# Antibody contacts on the N-terminal domain of DsbD

A loop glutamate, next to an aspartate, sits where both chains of the starting antibody Fv meet their target, the N-terminal domain of a betaproteobacterial thiol:disulfide interchange protein DsbD. All structures and binding outcomes here are computed, and none is measured in an assay.

Target: MKRLFTLLVVCCFSQAGANNLSNSNAEAFYRLSGKLIERNKLVLTYNIDHCCYIYKRSLSFNSLVAGAEISNVIFPTALQHKDEFFGDVEVYRGKLVIKMDVEISQAHQKLGALKLAAKHQGCSDEGICFLPEDNILSFSFLPGLD

Starting Fv: VH: EVQLVESGGGLVQPKGSLKLSCAASGFNIELVLMNWVRQAPGKGLEWVARIRTEDQNYVTYYADSVKDRFTISRDDSQSMLYLQMNNLKTEDTAMYYCVRSPMSYWGQGTSVTVSS VL: DIQMTQSPASLSASVGETVTITCRASGNIRIFLAWFQQKQGKSPQLLVYNANNLLDGVPSRFSGSGSGTQYSLKINSLQPEDFGSYYCQHYGDNRYTFGGGTKLEIK

Modelled complex:
Amino acid sequence: MKRLFTLLVVCCFSQAGANNLSNSNAEAFYRLSGKLIERNKLVLTYNIDHCCYIYKRSLSFNSLVAGAEISNVIFPTALQHKDEFFGDVEVYRGKLVIKMDVEISQAHQKLGALKLAAKHQGCSDEGICFLPEDNILSFSFLPGLD
Amino acid sequence: EVQLVESGGGLVQPKGSLKLSCAASGFNIELVLMNWVRQAPGKGLEWVARIRTEDQNYVTYYADSVKDRFTISRDDSQSMLYLQMNNLKTEDTAMYYCVRSPMSYWGQGTSVTVSS
Amino acid sequence: DIQMTQSPASLSASVGETVTITCRASGNIRIFLAWFQQKQGKSPQLLVYNANNLLDGVPSRFSGSGSGTQYSLKINSLQPEDFGSYYCQHYGDNRYTFGGGTKLEIK
Repeated sequence: MKRLFTLLVVCCFSQAGANNLSNSNAEAFYRLSGKLIERNKLVLTYNIDHCCYIYKRSLSFNSLVAGAEISNVIFPTALQHKDEFFGDVEVYRGKLVIKMDVEISQAHQKLGALKLAAKHQGCSDEGICFLPEDNILSFSFLPGLD
Repeated sequence: EVQLVESGGGLVQPKGSLKLSCAASGFNIELVLMNWVRQAPGKGLEWVARIRTEDQNYVTYYADSVKDRFTISRDDSQSMLYLQMNNLKTEDTAMYYCVRSPMSYWGQGTSVTVSS
Repeated sequence: DIQMTQSPASLSASVGETVTITCRASGNIRIFLAWFQQKQGKSPQLLVYNANNLLDGVPSRFSGSGSGTQYSLKINSLQPEDFGSYYCQHYGDNRYTFGGGTKLEIK
């Protein structure tokens, strides 16, 4: 079982890993969008193509702005899946909505912007996995009045 | 070593039936999608059917040319893939290949001839 | 349903030449395109998947390219063992769709 993963992973991923954030449009298999609500809540939505799934364990989110922190990430119930790459895994398919808290320091609220790095990795049902991807999301909001 | 070995081909009359088998070895069949692909003599490749894995409820898909006449099935515990072919037509004459996903592994094929 | 139009249907070339085979899809298939080689009397052999990923063991003189609806297989410095039939194939929607094939004959 693990020997099959080595063959497919080494060859497939190193050459297919050209996907980047600038191509997060309709052609992406994992289309990510987000909303920042009241400067303290983020709602991220992955629209996952019918070909494909995301590994729950691959999901991570980090602020790229000093003075802003992500916490309390809430993941929906995942599906149980078994594949040749990692054996028993938890995955998401279709629409994935992830909620989290954002704490932005008062000094940084005046900048009116937040940038977030979102990481994911997924596979197609055809048995071809994509390299882990980093997406950068930018959120603009009106600065605080105080 | 990954191997796919088809069997069950032969000569059959129009409107007859035939069941093809594919024995898989060297990998765990339950983890992958399975397909049948055919090639008529001197012609190109034509996809016939697909069956998904158990955690996808074994959902099946068929080419329009064979829908309602052919049935793909699998027995994961025996590492077998099947194609039940009913109401056969002369245009079903072809070499039939068992193909796992990803498509780097094909069997040698089994020949089906539908002729009066 | 996606249709694949492959061209040319046949091609003659000399050893050492560079040849290009093309496939056009009737709609956007993204990168879900493979190329196969089939030698007479043999099962098809995968060369390229996801448009431009070369399968291990395939000579580097083969390369795939394209996106959207237009895809190509290029063979640089053609060798005698490269003759045979070539097929493109779409696999992005639980149905495989093959191009009509290209017979490559070595002069």

That glutamate is Glu126. Antibody residues are marked VH or VL and numbered sequentially along each chain; unmarked residues are the target's. Each candidate is built on and compared with the baseline, the best design so far.

## 1. VH Glu30Asn, VH Pro102Tyr, VL Arg30Phe

VH Glu30 forms a salt bridge with Lys82, VH Pro102 grazes Glu126, Gly127 and Ile128, and VL Arg30 pairs with Asp49 while touching Phe29. Once these swaps are made, the predicted grip is far looser. No reliable pose emerges, perhaps because two charge pairs vanish as a bulky ring enters CDR-H3.

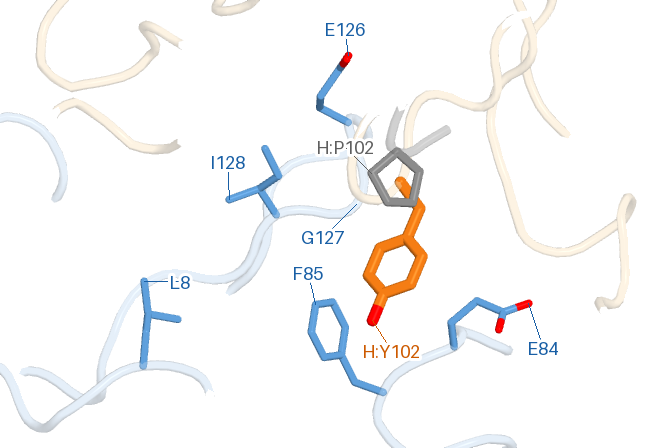
VH Pro102Tyr near Glu126, Gly127 and Ile128, with the old side chain gray, the new orange and the target blue. Throughout, dashed lines are the polar contacts of just the one model drawn; the text follows the consensus of the predictions, so the two can differ.

## 2. VH Gly26Val, VH Arg50Leu

VH Gly26 has no steady contact; VH Arg50 pairs with Glu126. Against the baseline, the modelled hold is much looser. The pose is uncertain. Leucine cannot balance the carboxylate, a plausible cause, though valine might also strain CDR-H1.

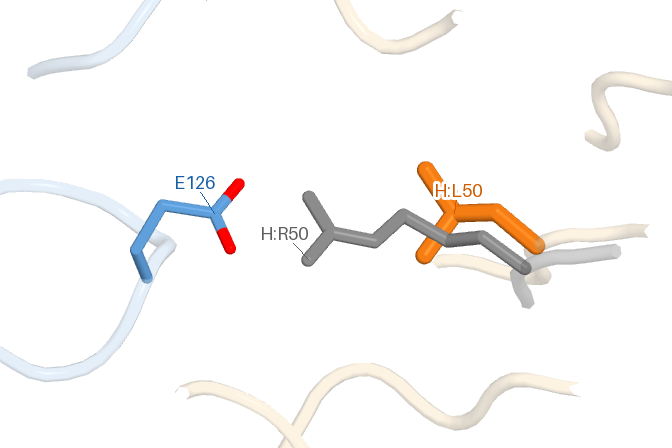
VH Arg50Leu beside Glu126.

## 3. VH Asp55Thr, VL Tyr49Val

VH Asp55 hydrogen-bonds to His81, and framework residue VL Tyr49 rests against Ile128. These swaps are expected to weaken binding. Both replacements keep their partners, and VH Thr55 adds Lys82, while a shift in pose separates VH Val32 from Glu84. The contacts offer no clear explanation.

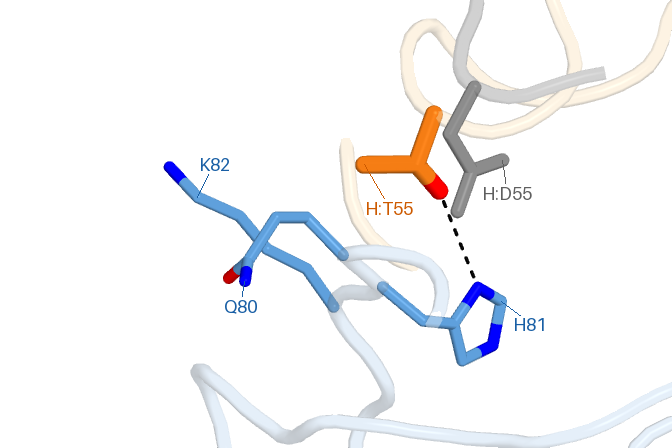
VH Asp55Thr with Gln80, His81 and Lys82.

## 4. VL Arg30Phe, VL Phe32Leu, VL Asn52Leu

VL Arg30 engages Asp49 and Phe29, VL Phe32 covers Phe29, Cys51 and Phe130, and VL Asn52 has no regular partner. With these swaps, the computed complex is far weaker. It has no dependable pose; losing both a salt bridge and a broad ring may undermine CDR-L1.

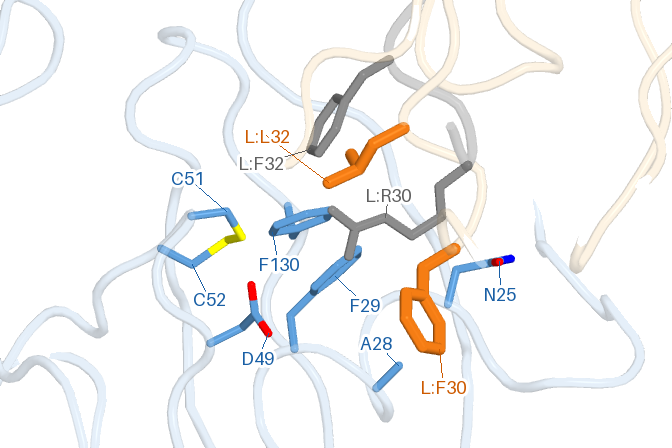
VL Arg30Phe and VL Phe32Leu near Phe29, Asp49, Cys51 and Phe130.

## 5. VL Gly92Tyr, VL Tyr96Trp

In CDR-L3, VL Gly92 brushes His50 and Cys51, while VL Tyr96 hydrogen-bonds to Glu126. The predicted consequence is a gain in binding, and this candidate becomes the baseline. VL Tyr92 lies against Asp49 and His50 and hydrogen-bonds to Asp49; VL Trp96 keeps the Glu126 bond. The pose shifts, and VL Arg30 reaches the Glu27 and Ala28 backbone. Filling the space beside glycine probably helps, although neither swap is tested alone.

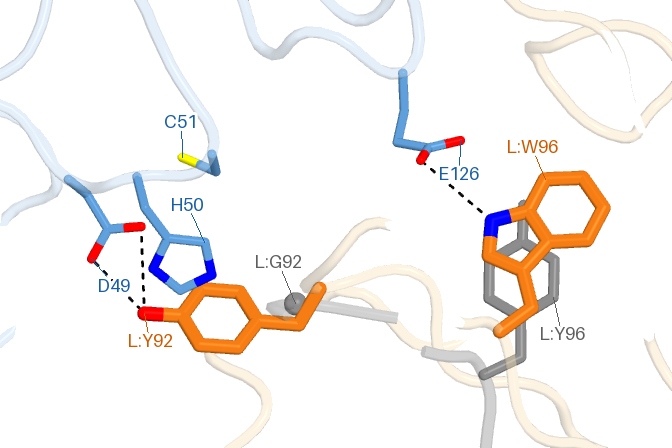
VL Gly92Tyr and VL Tyr96Trp with Asp49, His50, Cys51 and Glu126.

## 6. VH Asp55Ser, VH Pro102Gly

VH Asp55 now holds His81 and the Lys82 backbone; VH Pro102 skims Glu126 and Gly127. Once both are swapped, the modelled grip loosens. VH Ser55 keeps only the His81 hydrogen bond. VH Gly102 gains a backbone-to-backbone bond with Glu126, but VH Ser101 loses its bond there as the pose moves. Serine may be too small to replace aspartate.

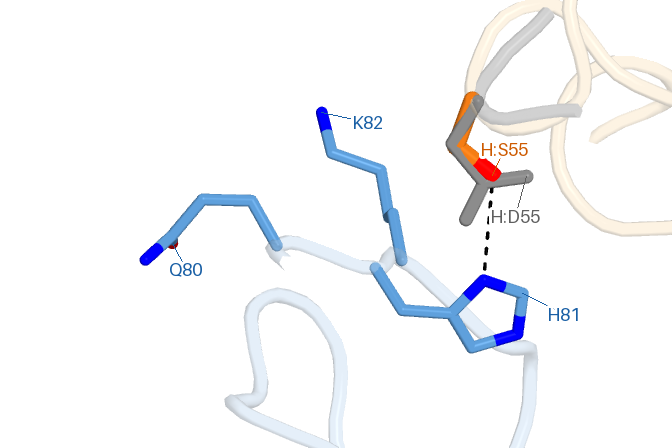
VH Asp55Ser with Gln80, His81 and Lys82.

## 7. VH Pro102Gly, VH Met103Lys, VL Asn50Met

VH Pro102 and VH Met103 lightly touch Glu126, and VL Asn50 meets Ile128. Against the baseline, the predicted hold is firmer, so all three carry forward. In a shifted pose, VH Gly102 again bonds to the Glu126 backbone, plausibly through the amide hydrogen that proline lacks. VH Lys103 makes no steady contact. VL Met50 offers Ile128 a nonpolar partner, which may also help.

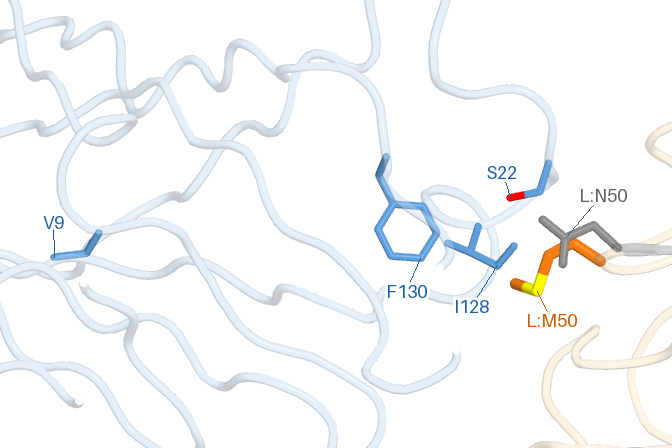
VL Asn50Met near Ile128 and Phe130.

## 8. VH Leu33Ile, VH Ser101Asp, VL Asn53Arg

VH Leu33 rests against Asp125, VH Ser101 grazes Glu126, and VL Asn53 brushes Leu21. These swaps are expected to weaken binding greatly. No trustworthy pose results. An added carboxylate beside Glu126 could repel it, but the other swaps remain suspects.

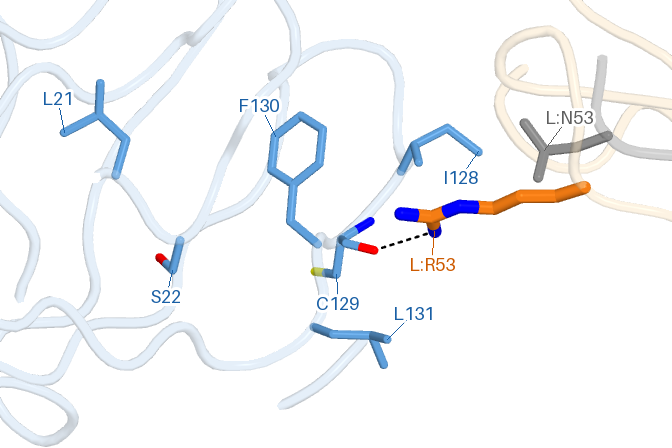
VL Asn53Arg near Leu21, Ser22 and Ile128.

## 9. VH Phe27Ser, VH Lys103Leu

Neither original residue steadily contacts the target. With these swaps, the computed complex is about as tight, and the baseline stays. VH Ser27 finds no partner and VH Leu103 only grazes Ile128, suggesting peripheral roles. The salt bridge from VH Glu30 to Lys82 disappears without evident cost.

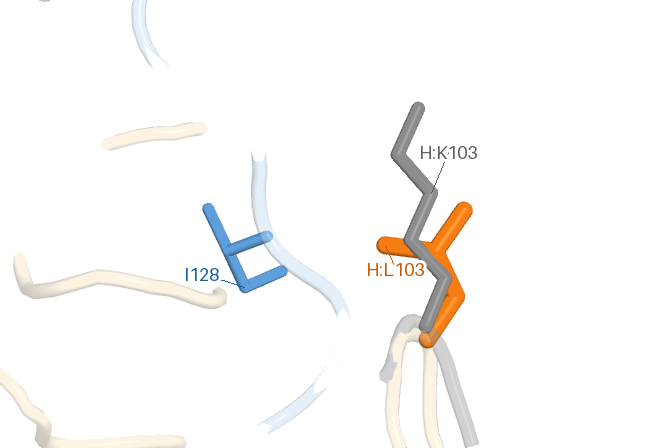
VH Lys103Leu beside Ile128.

## 10. VH Leu33Tyr, VH Lys103Leu, VL Trp96Tyr

VH Leu33 contacts Asp125, VH Lys103 is unengaged, and VL Trp96 now only skims Glu126. The predicted consequence is a large loss. Yet VH Tyr33 hydrogen-bonds to Asp125 and VL Tyr96 to Glu126, while VH Asp55 releases the Lys82 backbone. VH Leu103 is tolerated in candidate 9, so suspicion falls on the tyrosines, though their contacts do not explain the drop.

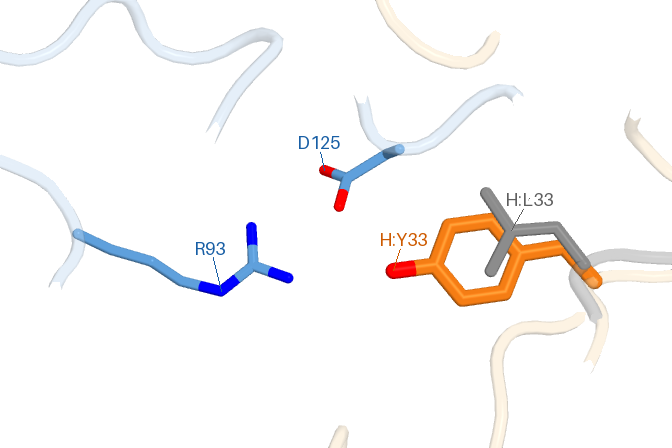
VH Leu33Tyr near Arg93 and Asp125, with the old binder laid onto the new pose.

## 11. VL Tyr91Ser, VL Asn94Asp

VL Tyr91 lies against Glu126; VL Asn94 has no lasting contact. Once these swaps are made, the modelled grip tightens, giving a new baseline. VL Ser91 still touches Glu126, and VL Asp94 remains unengaged. VL Trp96 regains its Glu126 hydrogen bond, VH Ser101 settles against that residue, and VL Met50 reaches Phe130. The smaller serine may let its neighbors fit better, though its effect is not isolated.

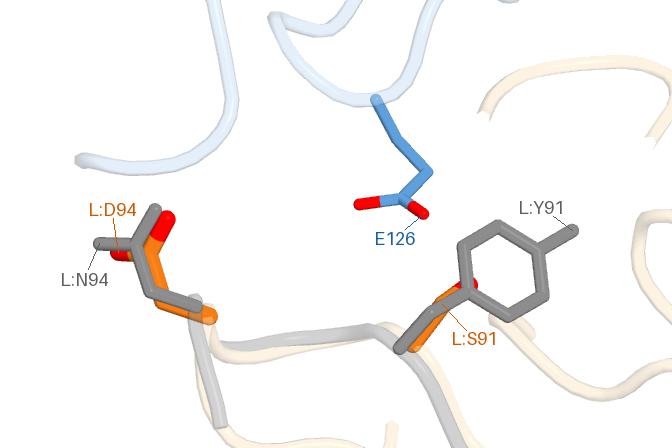
VL Tyr91Ser and VL Asn94Asp, shown with Glu126.

## 12. VH Leu33Asn, VL Phe32Val

VH Leu33 now grazes Asp125 and Glu126, while VL Phe32 spans Phe29, Cys51 and Ser124. Against the baseline, the predicted hold is far looser. VH Asn33 bonds to the Asp125 backbone, but VL Val32 reaches only Phe29, and VL Trp96 loses Glu126. Valine is probably too short for this patch.

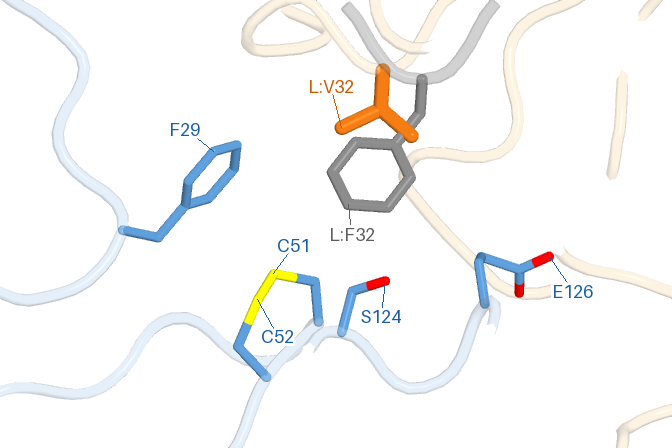
VL Phe32Val with Phe29, Cys51 and Ser124.

## 13. VH Val32Asn, VH Ser101Asn

VH Val32 rests against Glu84, and VH Ser101 against Glu126. These swaps are expected to weaken binding. VH Asn32 hardly reaches Glu84, VH Asn101 bonds to the Asp125 backbone instead, and VH Arg100 loses its Glu84 salt bridge. Several small losses may outweigh the new bond.

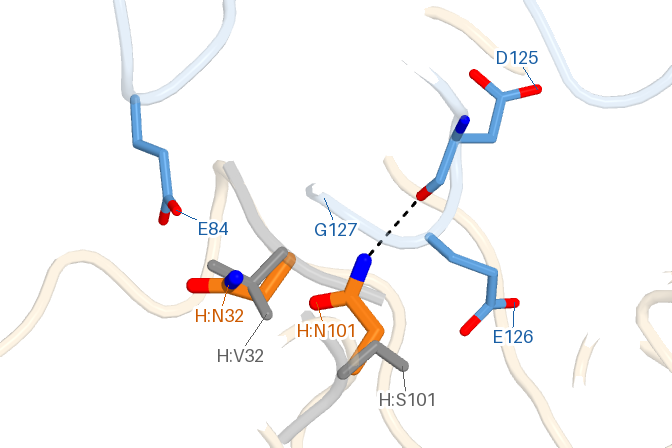
VH Val32Asn and VH Ser101Asn with Glu84, Asp125 and Glu126.

## 14. VH Asp55Thr, VL Phe32Met

VH Asp55 holds His81 and the Lys82 backbone; VL Phe32 covers Phe29, Cys51 and Ser124. With these swaps, the computed complex is about as tight, and the baseline stands. VH Thr55 keeps both its packing and its hydrogen bond with His81. VL Met32 reaches Phe29, Cys51 and Glu126, suggesting that a long nonpolar side chain can replace the ring.

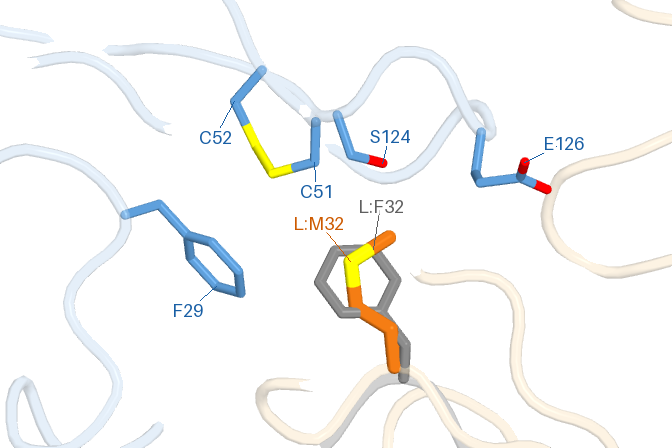
VL Phe32Met with Phe29, Cys51 and Glu126.

## 15. VH Ser101Pro, VL Asp93Glu

VH Ser101 touches Glu126, and VL Asp93 hydrogen-bonds to His50. The predicted consequence is little difference, so neither swap is kept. Both replacements preserve those contacts. VH Val32 and VH Arg100 release Glu84, so losing that residue probably does not alone explain candidate 13.

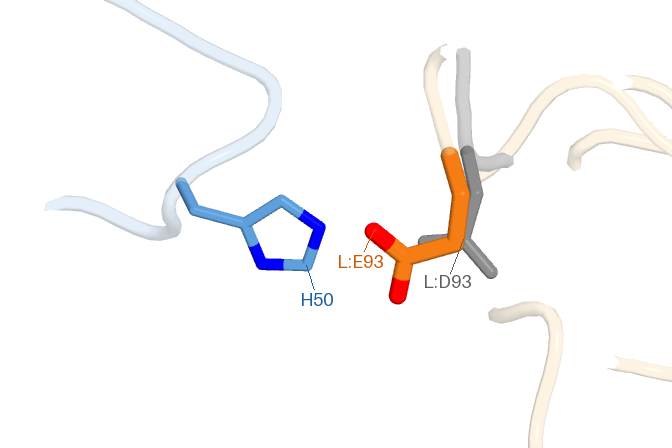
VL Asp93Glu beside His50.

## 16. VL Arg30Trp, VL Met50Leu, VL Trp96His

VL Arg30 pairs with Glu27 and Asp49, VL Met50 covers Ile128 and Phe130, and VL Trp96 hydrogen-bonds to Glu126. Once these swaps are made, the modelled grip is far looser. The pose cannot be placed reliably. As in candidates 1 and 4, an aromatic replaces VL Arg30, which suggests, without proving, that its charge matters.

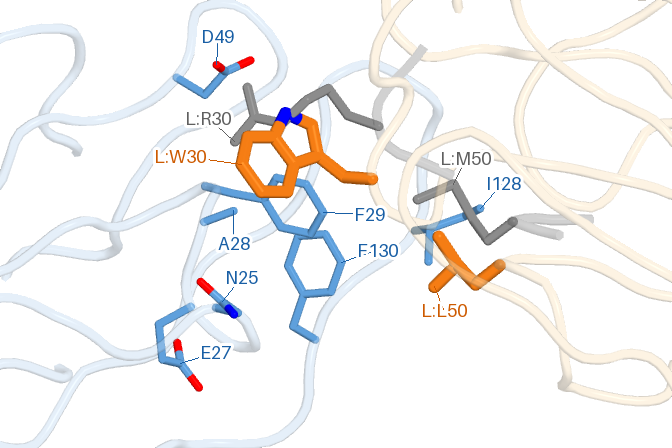
VL Arg30Trp and VL Met50Leu near Glu27, Phe29, Asp49, Ile128 and Phe130.

## What the target asks of a binder

Candidate 11 is the best overall, with a confidently modelled interface and far better predicted binding than the start. It carries VH Pro102Gly and Met103Lys, and VL Asn50Met, Tyr91Ser, Gly92Tyr, Asn94Asp and Tyr96Trp.

Final Fv: VH: EVQLVESGGGLVQPKGSLKLSCAASGFNIELVLMNWVRQAPGKGLEWVARIRTEDQNYVTYYADSVKDRFTISRDDSQSMLYLQMNNLKTEDTAMYYCVRSGKSYWGQGTSVTVSS VL: DIQMTQSPASLSASVGETVTITCRASGNIRIFLAWFQQKQGKSPQLLVYMANNLLDGVPSRFSGSGSGTQYSLKINSLQPEDFGSYYCQHSYDDRWTFGGGTKLEIK

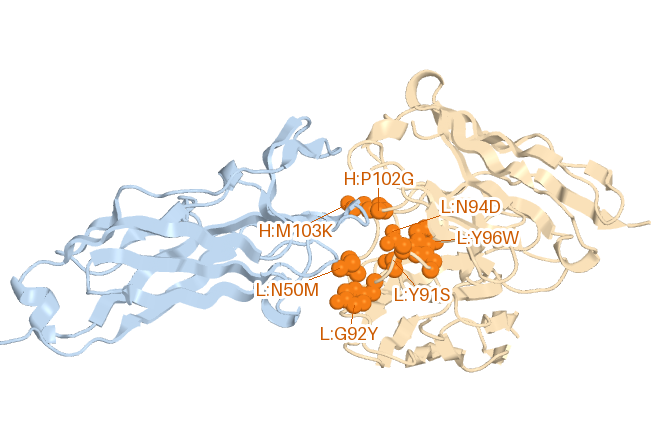
The final complex, with the target pale blue, the binder pale orange and changed side chains as orange spheres.

The predictions favor surrounding Glu126 with a positive charge at VH Arg50, hydrogen bonds from VL Trp96 and the VH Gly102 backbone, and compact residues at VH 101 and VL 91. VH Arg52 balances Asp125, and VL Arg30 pairs with Glu27 and Asp49. The nonpolar surface suits phenylalanine or methionine at VL 32 and methionine at VL 50. VL Tyr92 covers Asp49 and His50, while His81 accepts aspartate or threonine at VH 55.

The predictions disfavor removing VH Arg50 or VL Arg30, shortening VL 32 to valine or leucine, placing an acid at VH 101, and replacing VH Leu33. Each warning rests on combined swaps, so blame for any single residue remains an inference.